A minibinder against a halobacterial DUF35 protein

The starting design was a 69-residue minibinder that laid its first helix and fourth strand against a DUF35 domain-containing protein from Halobacteria. All structures and binding effects described here were computed, and experiments might show something different.

Target: MSAQDDIELPETLSYHDWAAAVREGQLLGQSCNDCDHVGGVPSGACQECGGRDLTTVELPTTGTVYTETTINVPPEGFQERGYQVVVVDLGDARVMARIVGEHVDIGDDVSLSGFIDTDDDHPAPTFEPDD

Starting binder: DERRRRFLEAMRIIAENMRAMAEGKGATVDIEEKPDGSFEVTITPEDGKRPPRLLLLFKDDRIEFRPLN

A model of the two together, with the target as the first chain:
Amino acid sequence: MSAQDDIELPETLSYHDWAAAVREGQLLGQSCNDCDHVGGVPSGACQECGGRDLTTVELPTTGTVYTETTINVPPEGFQERGYQVVVVDLGDARVMARIVGEHVDIGDDVSLSGFIDTDDDHPAPTFEPDD
Amino acid sequence: DERRRRFLEAMRIIAENMRAMAEGKGATVDIEEKPDGSFEVTITPEDGKRPPRLLLLFKDDRIEFRPLN
Repeated sequence: MSAQDDIELPETLSYHDWAAAVREGQLLGQSCNDCDHVGGVPSGACQECGGRDLTTVELPTTGTVYTETTINVPPEGFQERGYQVVVVDLGDARVMARIVGEHVDIGDDVSLSGFIDTDDDHPAPTFEPDD
Repeated sequence: DERRRRFLEAMRIIAENMRAMAEGKGATVDIEEKPDGSFEVTITPEDGKRPPRLLLLFKDDRIEFRPLN
């Protein structure tokens, strides 16, 4: 726990940095200094305003389900089916994640529970219901 | 209305997540929002092979993925 005060966020958030953080139970995002939008995945420009002045931030790992869907017909190249994909509202940011454990509904409280390697070391963050 | 706005925001977030993952592998992603509110996503791998296409659509308060072969 003492290393938390020594955490230095990368100045530029790469996908590699984002993925490494997910594997350690951490969610990184980017705050736009032009419009204050916070994105949950690496990007070269703000998804809302197109600004390039982005600051890497650590995101909360608990939130509420904003939307949910069940993947019954996966895209070609994805082998898993019958799983829930959600957008989780973390407060300032909303992130895509998979649900493990019991099915969730919009408004349910969820917490980051880990990750699933989907393809060649590309971790998908997993959340699970808080009760 | 506000329900449609929530849906469109969620679809945008999902599409950008897919873009980030694909670009991490050196692929490019083209996303086209259609007038009916669906999204057509084309992922072009680094080697330029025939790209997979899929349709993201909102139906019955759920998001569906439908391959376009």

The binder's helix crossed the target's strands at Y66, T67, V87, R94 and M96 and reached its loops at V41, Q47 and H122. The binder's fourth strand formed a backbone hydrogen bond with target T69. Each variant was made from, and compared with, the best design so far, called the parent.

The first variant combined I13V and N17H in the helix, where I13 had touched target V87 and R94, and N17 target V41 and M96. It was expected to be a stronger binder and became the parent. Both positions kept their partners, while V13 added target V95 and H17 added target W18. The histidine ring probably covered this largely nonpolar patch better than asparagine, although either replacement could have supplied the gain.

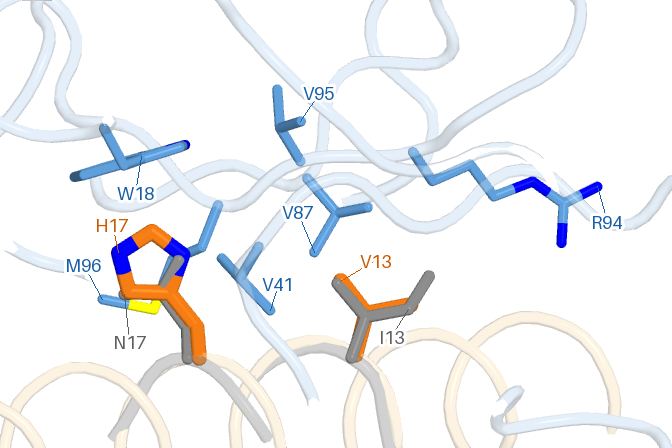
I13V and N17H near target W18, V41, V87, R94, V95 and M96, with old side chains gray, new ones orange and target residues blue. Throughout, dashed lines are the polar contacts of just the one model drawn; only those that persist from model to model count as bonds in the text.

Next came K25R and K49R. Helix residue K25 had formed a salt bridge with target D119 and leaned on target H122, while K49 lay in a loop without lasting contact. The pair was predicted to be tolerated, with no clear gain, and the parent stayed. R25 kept only the H122 contact, suggesting that the salt bridge was dispensable.

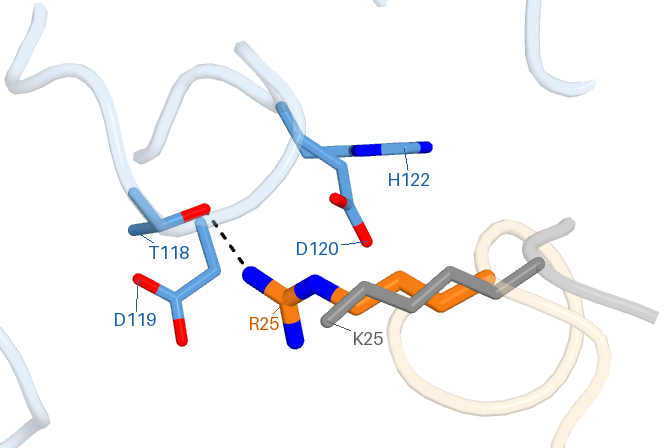
K25R beside target T118, D119, D120 and H122.

H17I and M21F altered the helix where H17 met target W18, V41 and M96, and M21 met target Y15. This variant was expected to be a far weaker binder. It could not be placed reliably on the target, so a poor fit of the branched isoleucine or the rigid phenylalanine remained conjecture.

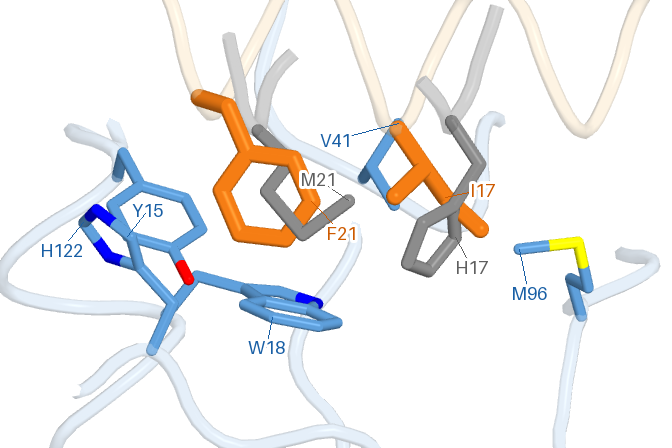
H17I and M21F with target Y15, W18, V41, M96 and H122.

F7W, A10L, I14L and E16K were made together along the helix. F7 had touched target T67 and I106; A10, target Y66, T67 and V87; I14, target V87 and M96; and E16, target Q47. The set was predicted to be damaging. No dependable complex emerged, though leucine may have been too large for the alanine's close-fitting site.

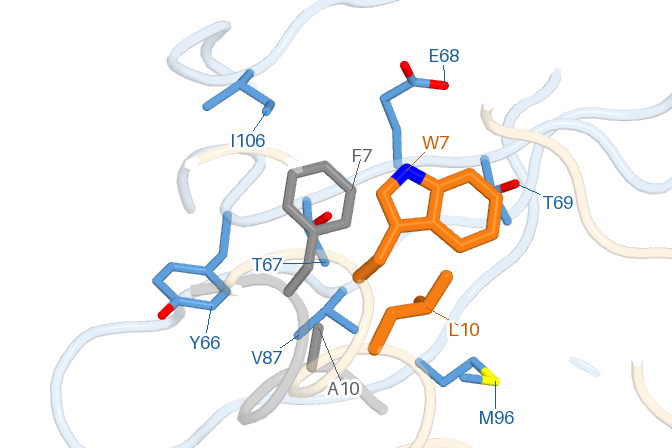
A10L and F7W near target Y66, T67, V87 and I106.

E9Y was paired with H17V. Helix residue E9 had made a hydrogen bond to target Y66 and a salt bridge to target R94, while H17 lay against target W18, V41 and M96. A much weaker binder was expected. Its position on the target was uncertain, and the loss of either the charge or the imidazole ring could have contributed.

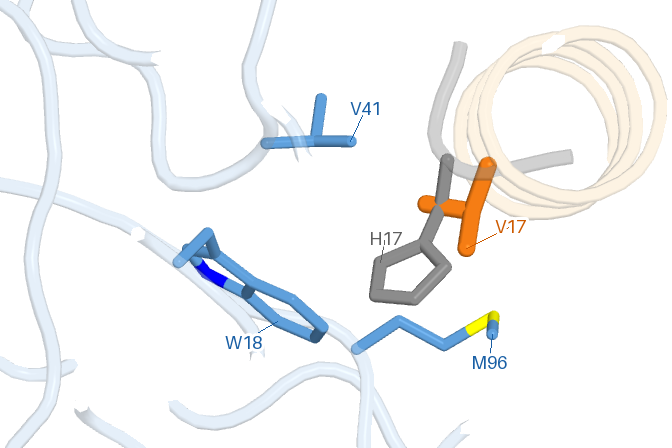
H17V beside target W18, V41 and M96.

Another variant carried F7H, I14M, K25R and F39I. F7 had rested on target T67 and I106, I14 on target V87 and M96, and K25 had engaged target D119 and H122; F39, in the second strand, had no regular partner. The combination was predicted to be advantageous and became the parent. H7 retained only T67, M14 and R25 kept their predecessors' partners, and binder R6 gained a hydrogen bond to the backbone of target Y66. Flexible methionine may have settled better on the hydrophobic surface, but the contacts singled out no cause.

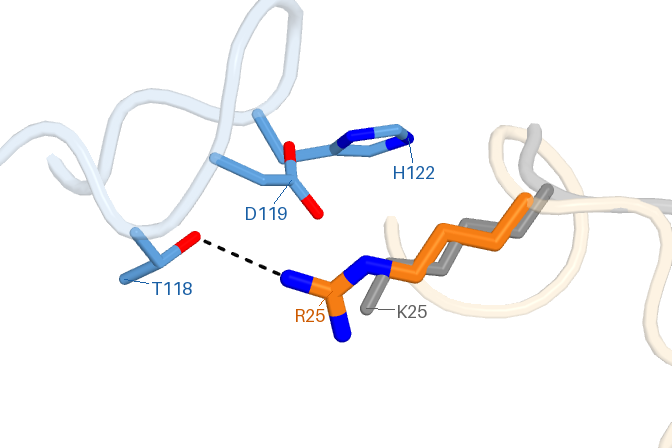
K25R with target T118, D119 and H122.

E9D shortened the side chain paired with target R94, while L54I and L57P changed third-strand residues outside the interface. Together they were predicted to be severely damaging. D9 kept the salt bridge and hydrogen-bonded to target Y66, but binder R6 lost its bond to that residue's backbone and binder H7 left target T67. Proline, which lacks a backbone amide hydrogen, may have disturbed the binder's sheet.

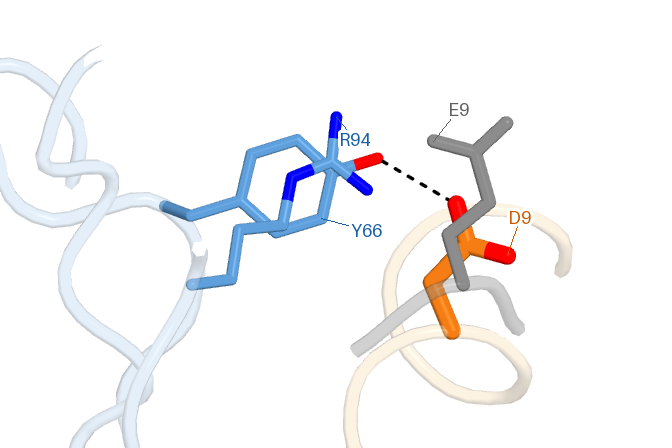
E9D beside target Y66 and R94.

E9Y and A20Q replaced the helix residues that had bridged to target R94 and touched target V41, respectively. The result was expected to bind far more weakly. Y9 lay against target Y66 and R94, and Q20 added a hydrogen bond to the backbone of target P42, while binder V13 lost touch with R94. The new contacts apparently could not offset the missing charge or the added bulk.

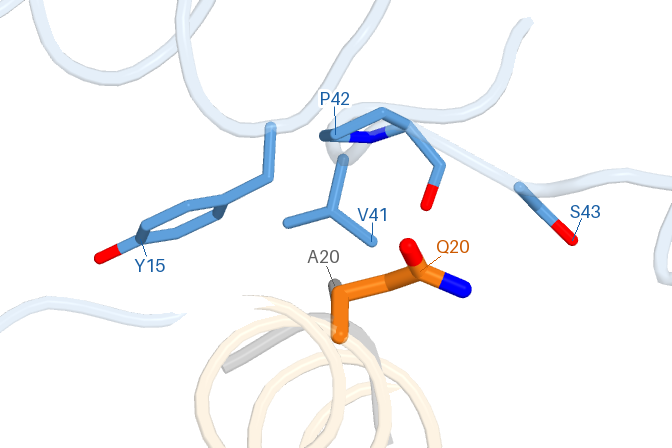
A20Q near target Y15, V41, P42 and S43.

H17Q was combined with R62N and I63F in the fourth strand. H17 had covered target W18, V41 and M96, R62 had grazed target T69 and T70, and I63 had held T69 through packing and a backbone hydrogen bond. The predicted damage was large. With no trustworthy bound arrangement, effects on the helix and strand could not be separated.

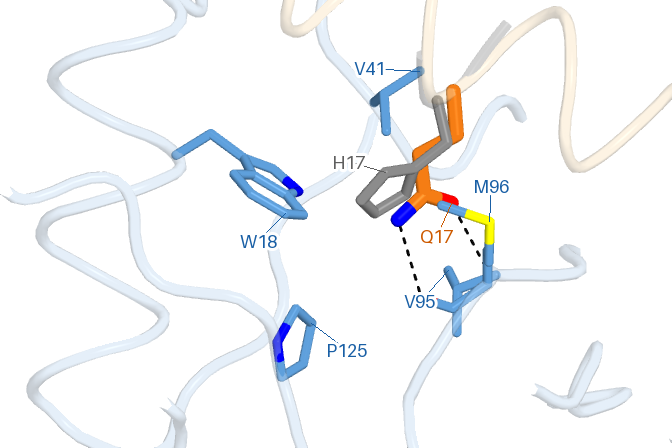
H17Q among target W18, V41, V95, M96 and P125.

H17N and R62H again changed the histidine facing target W18, V41 and M96 and the arginine skimming target T69 and T70. This variant was expected to be a much weaker binder. N17 no longer reached W18, H62 only brushed target N72, and binder H7 lost target T67. The ring's reach to W18 plausibly mattered, though H62 may have shared the blame.

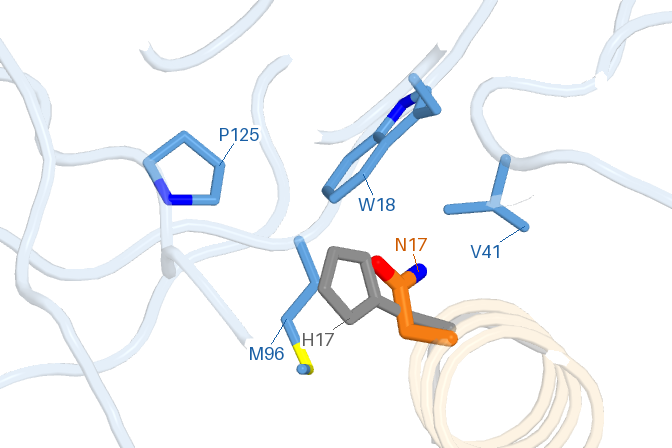
H17N with target W18, V41, M96 and P125.

R6K and F65V followed. In the helix, R6 had bonded to the backbone of target Y66 and lain along target Y66, T67 and I106; in the fourth strand, F65 had touched target T69 and I71. The pair was predicted to be damaging. K6 kept the hydrogen bond but touched only Y66, V65 had no persistent contact, and binder M21 lost target Y15. The smaller side chains probably covered too little surface.

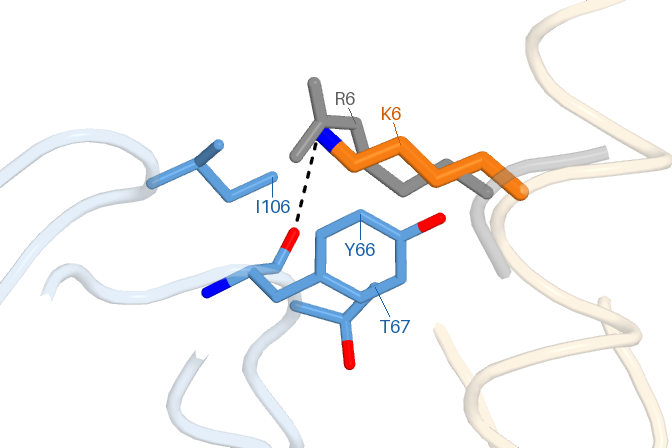
R6K beside target Y66, T67 and I106.

R6F and M14F put aromatic rings where R6 had met target Y66, T67 and I106, and M14 target V87 and M96. Far weaker binding was expected. F6 kept the packing without the hydrogen bond, and F14 additionally reached target T69 and V85, but binder H7 and A10 lost target T67 and V87, respectively. The rings may have kept the helix from seating closely.

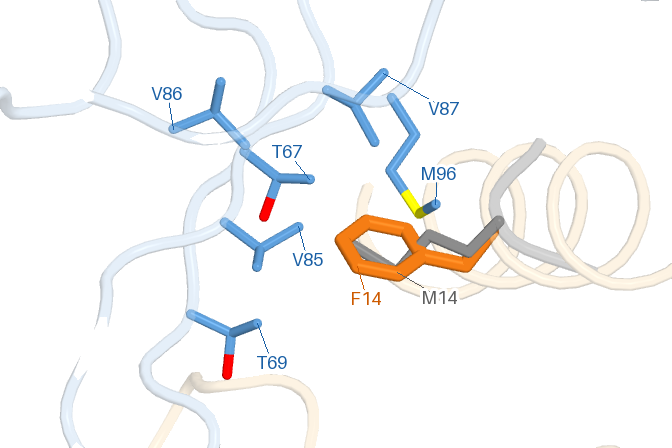
M14F near target T69, V85, V87 and M96.

D1S and R50P in loops, with T44I in the second strand, replaced residues that had no sustained contact with the target. They were predicted to be advantageous, and all passed into the parent. The new residues also stayed clear of the target, so contacts did not explain the gain. A stiffer loop or a better-formed strand was a possible cause.

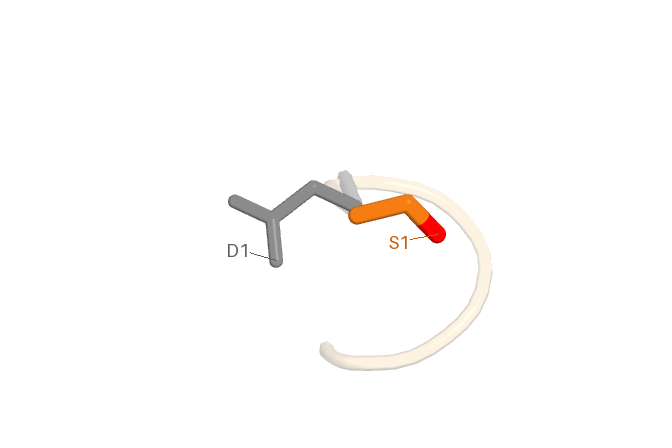
D1S, with no target residue near enough to be drawn.

E9D, A10V, M14E and F65V were then combined. E9 had engaged target Y66 and R94; A10, target Y66, T67 and V87; M14, target V87 and M96; and F65, target I71 and M96. The variant was expected to be a far weaker binder. No reliable placement was found, but a carboxylate facing hydrophobic side chains was one likely liability.

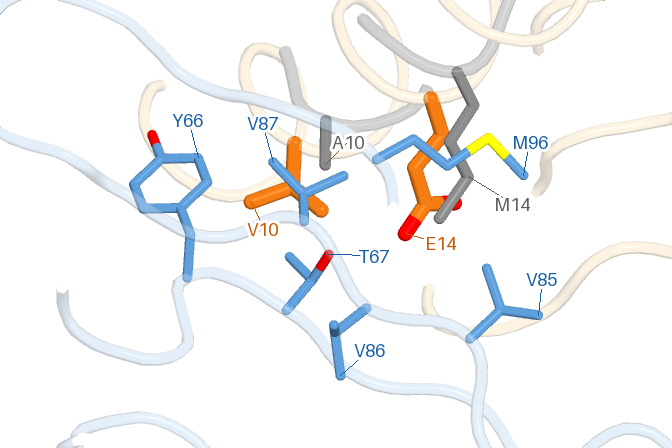
A10V and M14E, overlaid on the parent's pose, near target Y66, T67, V87 and M96.

R6Q and R25P lay toward opposite ends of the helix, where R6 had met target Y66, T67 and I106, and R25 had paired with target D120 and touched target H122. They were predicted to be highly damaging. Q6 kept only packing against Y66, P25 made no lasting contact, and binder H17 and R19 lost hydrogen bonds to the target backbone. Both ends had probably loosened, with proline perhaps distorting the helix.

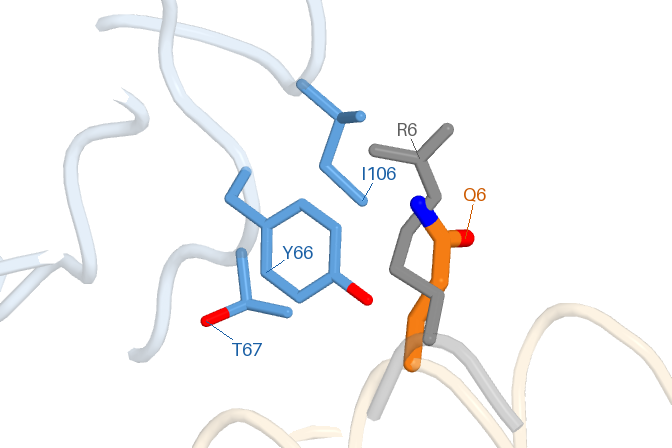
R6Q with target Y66, T67 and I106.

E46P in a loop and L54I in the third strand changed positions with no regular target partner. A stronger binder was expected, and this variant became the parent. Neither new residue joined the interface, and binder R19 lost hydrogen bonds to target P42 and S43, so the benefit may have arisen within the binder's fold. The result also made L54I a less likely cause of the earlier damage alongside E9D and L57P.

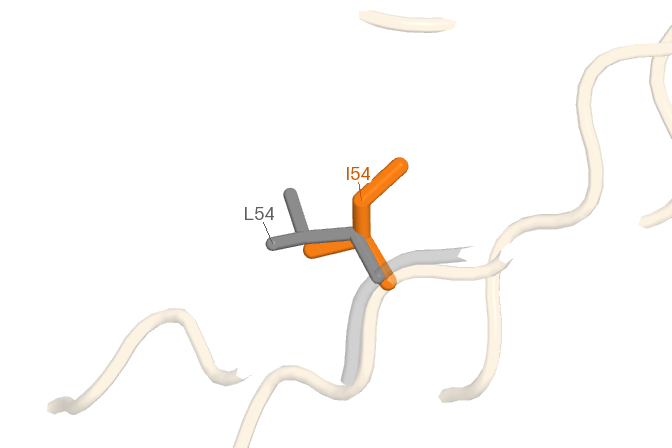
L54I, with no target residue close enough to appear.

R6M, M14I, A20Y and R62Y came together. R6 had contacted target Y66, T67 and I106; M14, target V87 and M96; A20, target V41; and R62, lightly, target T69 and T70. The set was predicted to be severely damaging. Y20 spread over target Y15, W18, V41 and P42, and Y62 met target N72, but M6 lost I106 and the hydrogen bond to Y66. Binder I14 and A10 both lost V87, suggesting that gains at the rim could not replace central packing.

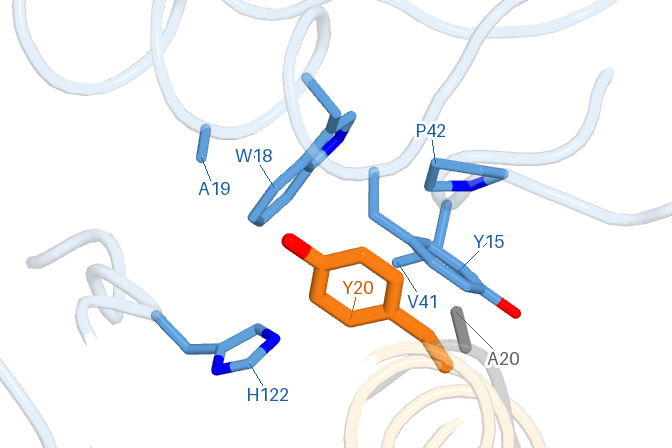
A20Y among target Y15, W18, V41, P42 and H122.

M14T and I63N introduced polar side chains where M14 had rested on target V87 and M96 and I63 had held target T69. This variant was expected to bind much more weakly. T14 kept only M96, and N63 lost both packing and the backbone bond. Although binder R25 gained a hydrogen bond to target H122, binder R6 lost target I106 and binder F65 lost M96, consistent with a loosening of both helix and strand.

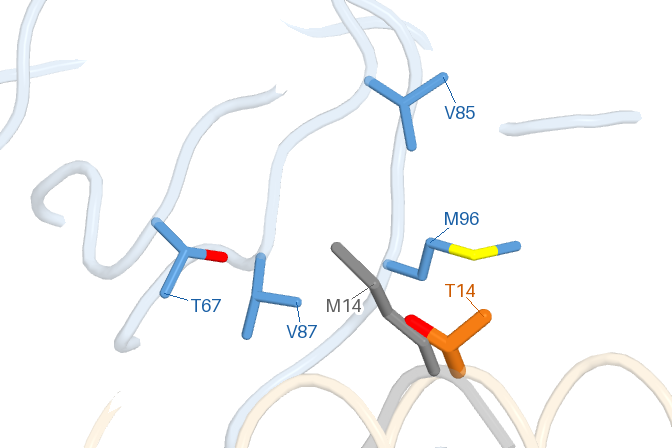
M14T near target T67, V85, V87 and M96.

H17N and I39F restored starting residues, replacing the histidine against target W18, V41 and M96 and an isoleucine outside the interface. The reversions were predicted to be damaging. N17 touched only M96 and F39 made no steady contact, while binder M21 picked up W18. This again suggested that histidine filled the site better, though position 39 may have contributed.

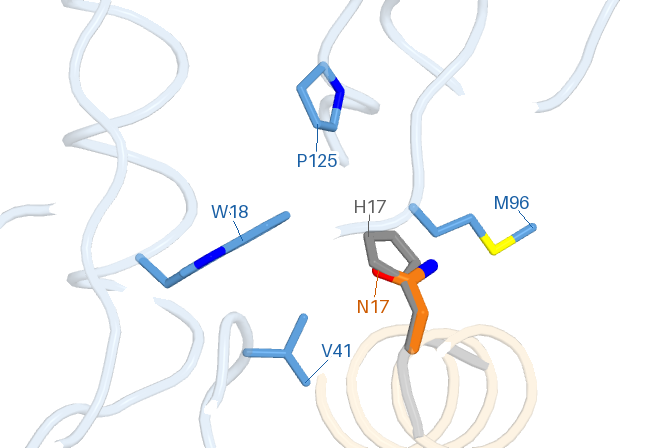
H17N beside target W18, V41, M96 and P125.

The best design was therefore the parent formed by E46P and L54I, which also carried D1S, F7H, I13V, I14M, N17H, K25R, F39I, T44I and R50P. It was expected to be a far stronger binder than the starting design, and its interface was modelled with confidence.

Final binder: SERRRRHLEAMRVMAEHMRAMAEGRGATVDIEEKPDGSIEVTIIPPDGKPPPRILLLFKDDRIEFRPLN

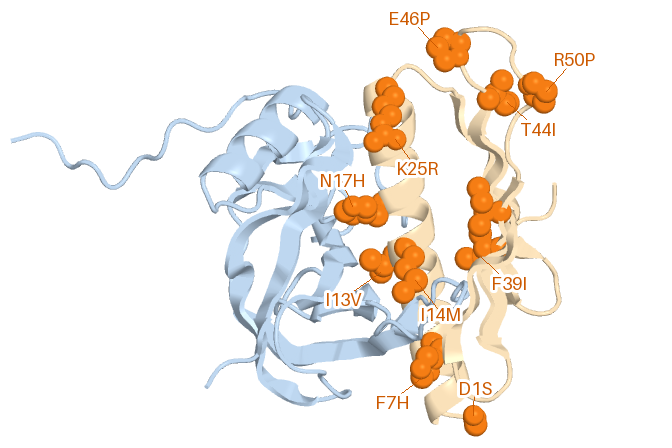
The final complex, with the target pale blue, the binder pale orange and side chains that differ from the start shown as orange spheres.

Because replacements always came in groups, the preferences of single positions remained inferences. The predictions favored a helix seated closely on target V87 and M96, with a small alanine at binder position 10, a compact valine at 13 and a flexible, nonpolar methionine at 14. Histidine suited position 17, against target W18, V41 and M96, and alanine sufficed at 20. Near the start of the helix they favored arginine at 6, to lie along the target and bond to its Y66 backbone, and glutamate at 9, to pair with target R94. In the binder's strand, hydrophobic I63 and F65 covered target T69, I71 and M96, with I63 also supplying a backbone hydrogen bond.

The predictions disfavored variants with larger residues at binder positions 10 or 20, polar or aromatic residues at 14, any tested substitute for H17, or a smaller side chain at 65, even when new contacts appeared. Proline accompanied predicted gains in the loops at 46 and 50, but large losses in the helix at 25 and the strand at 57.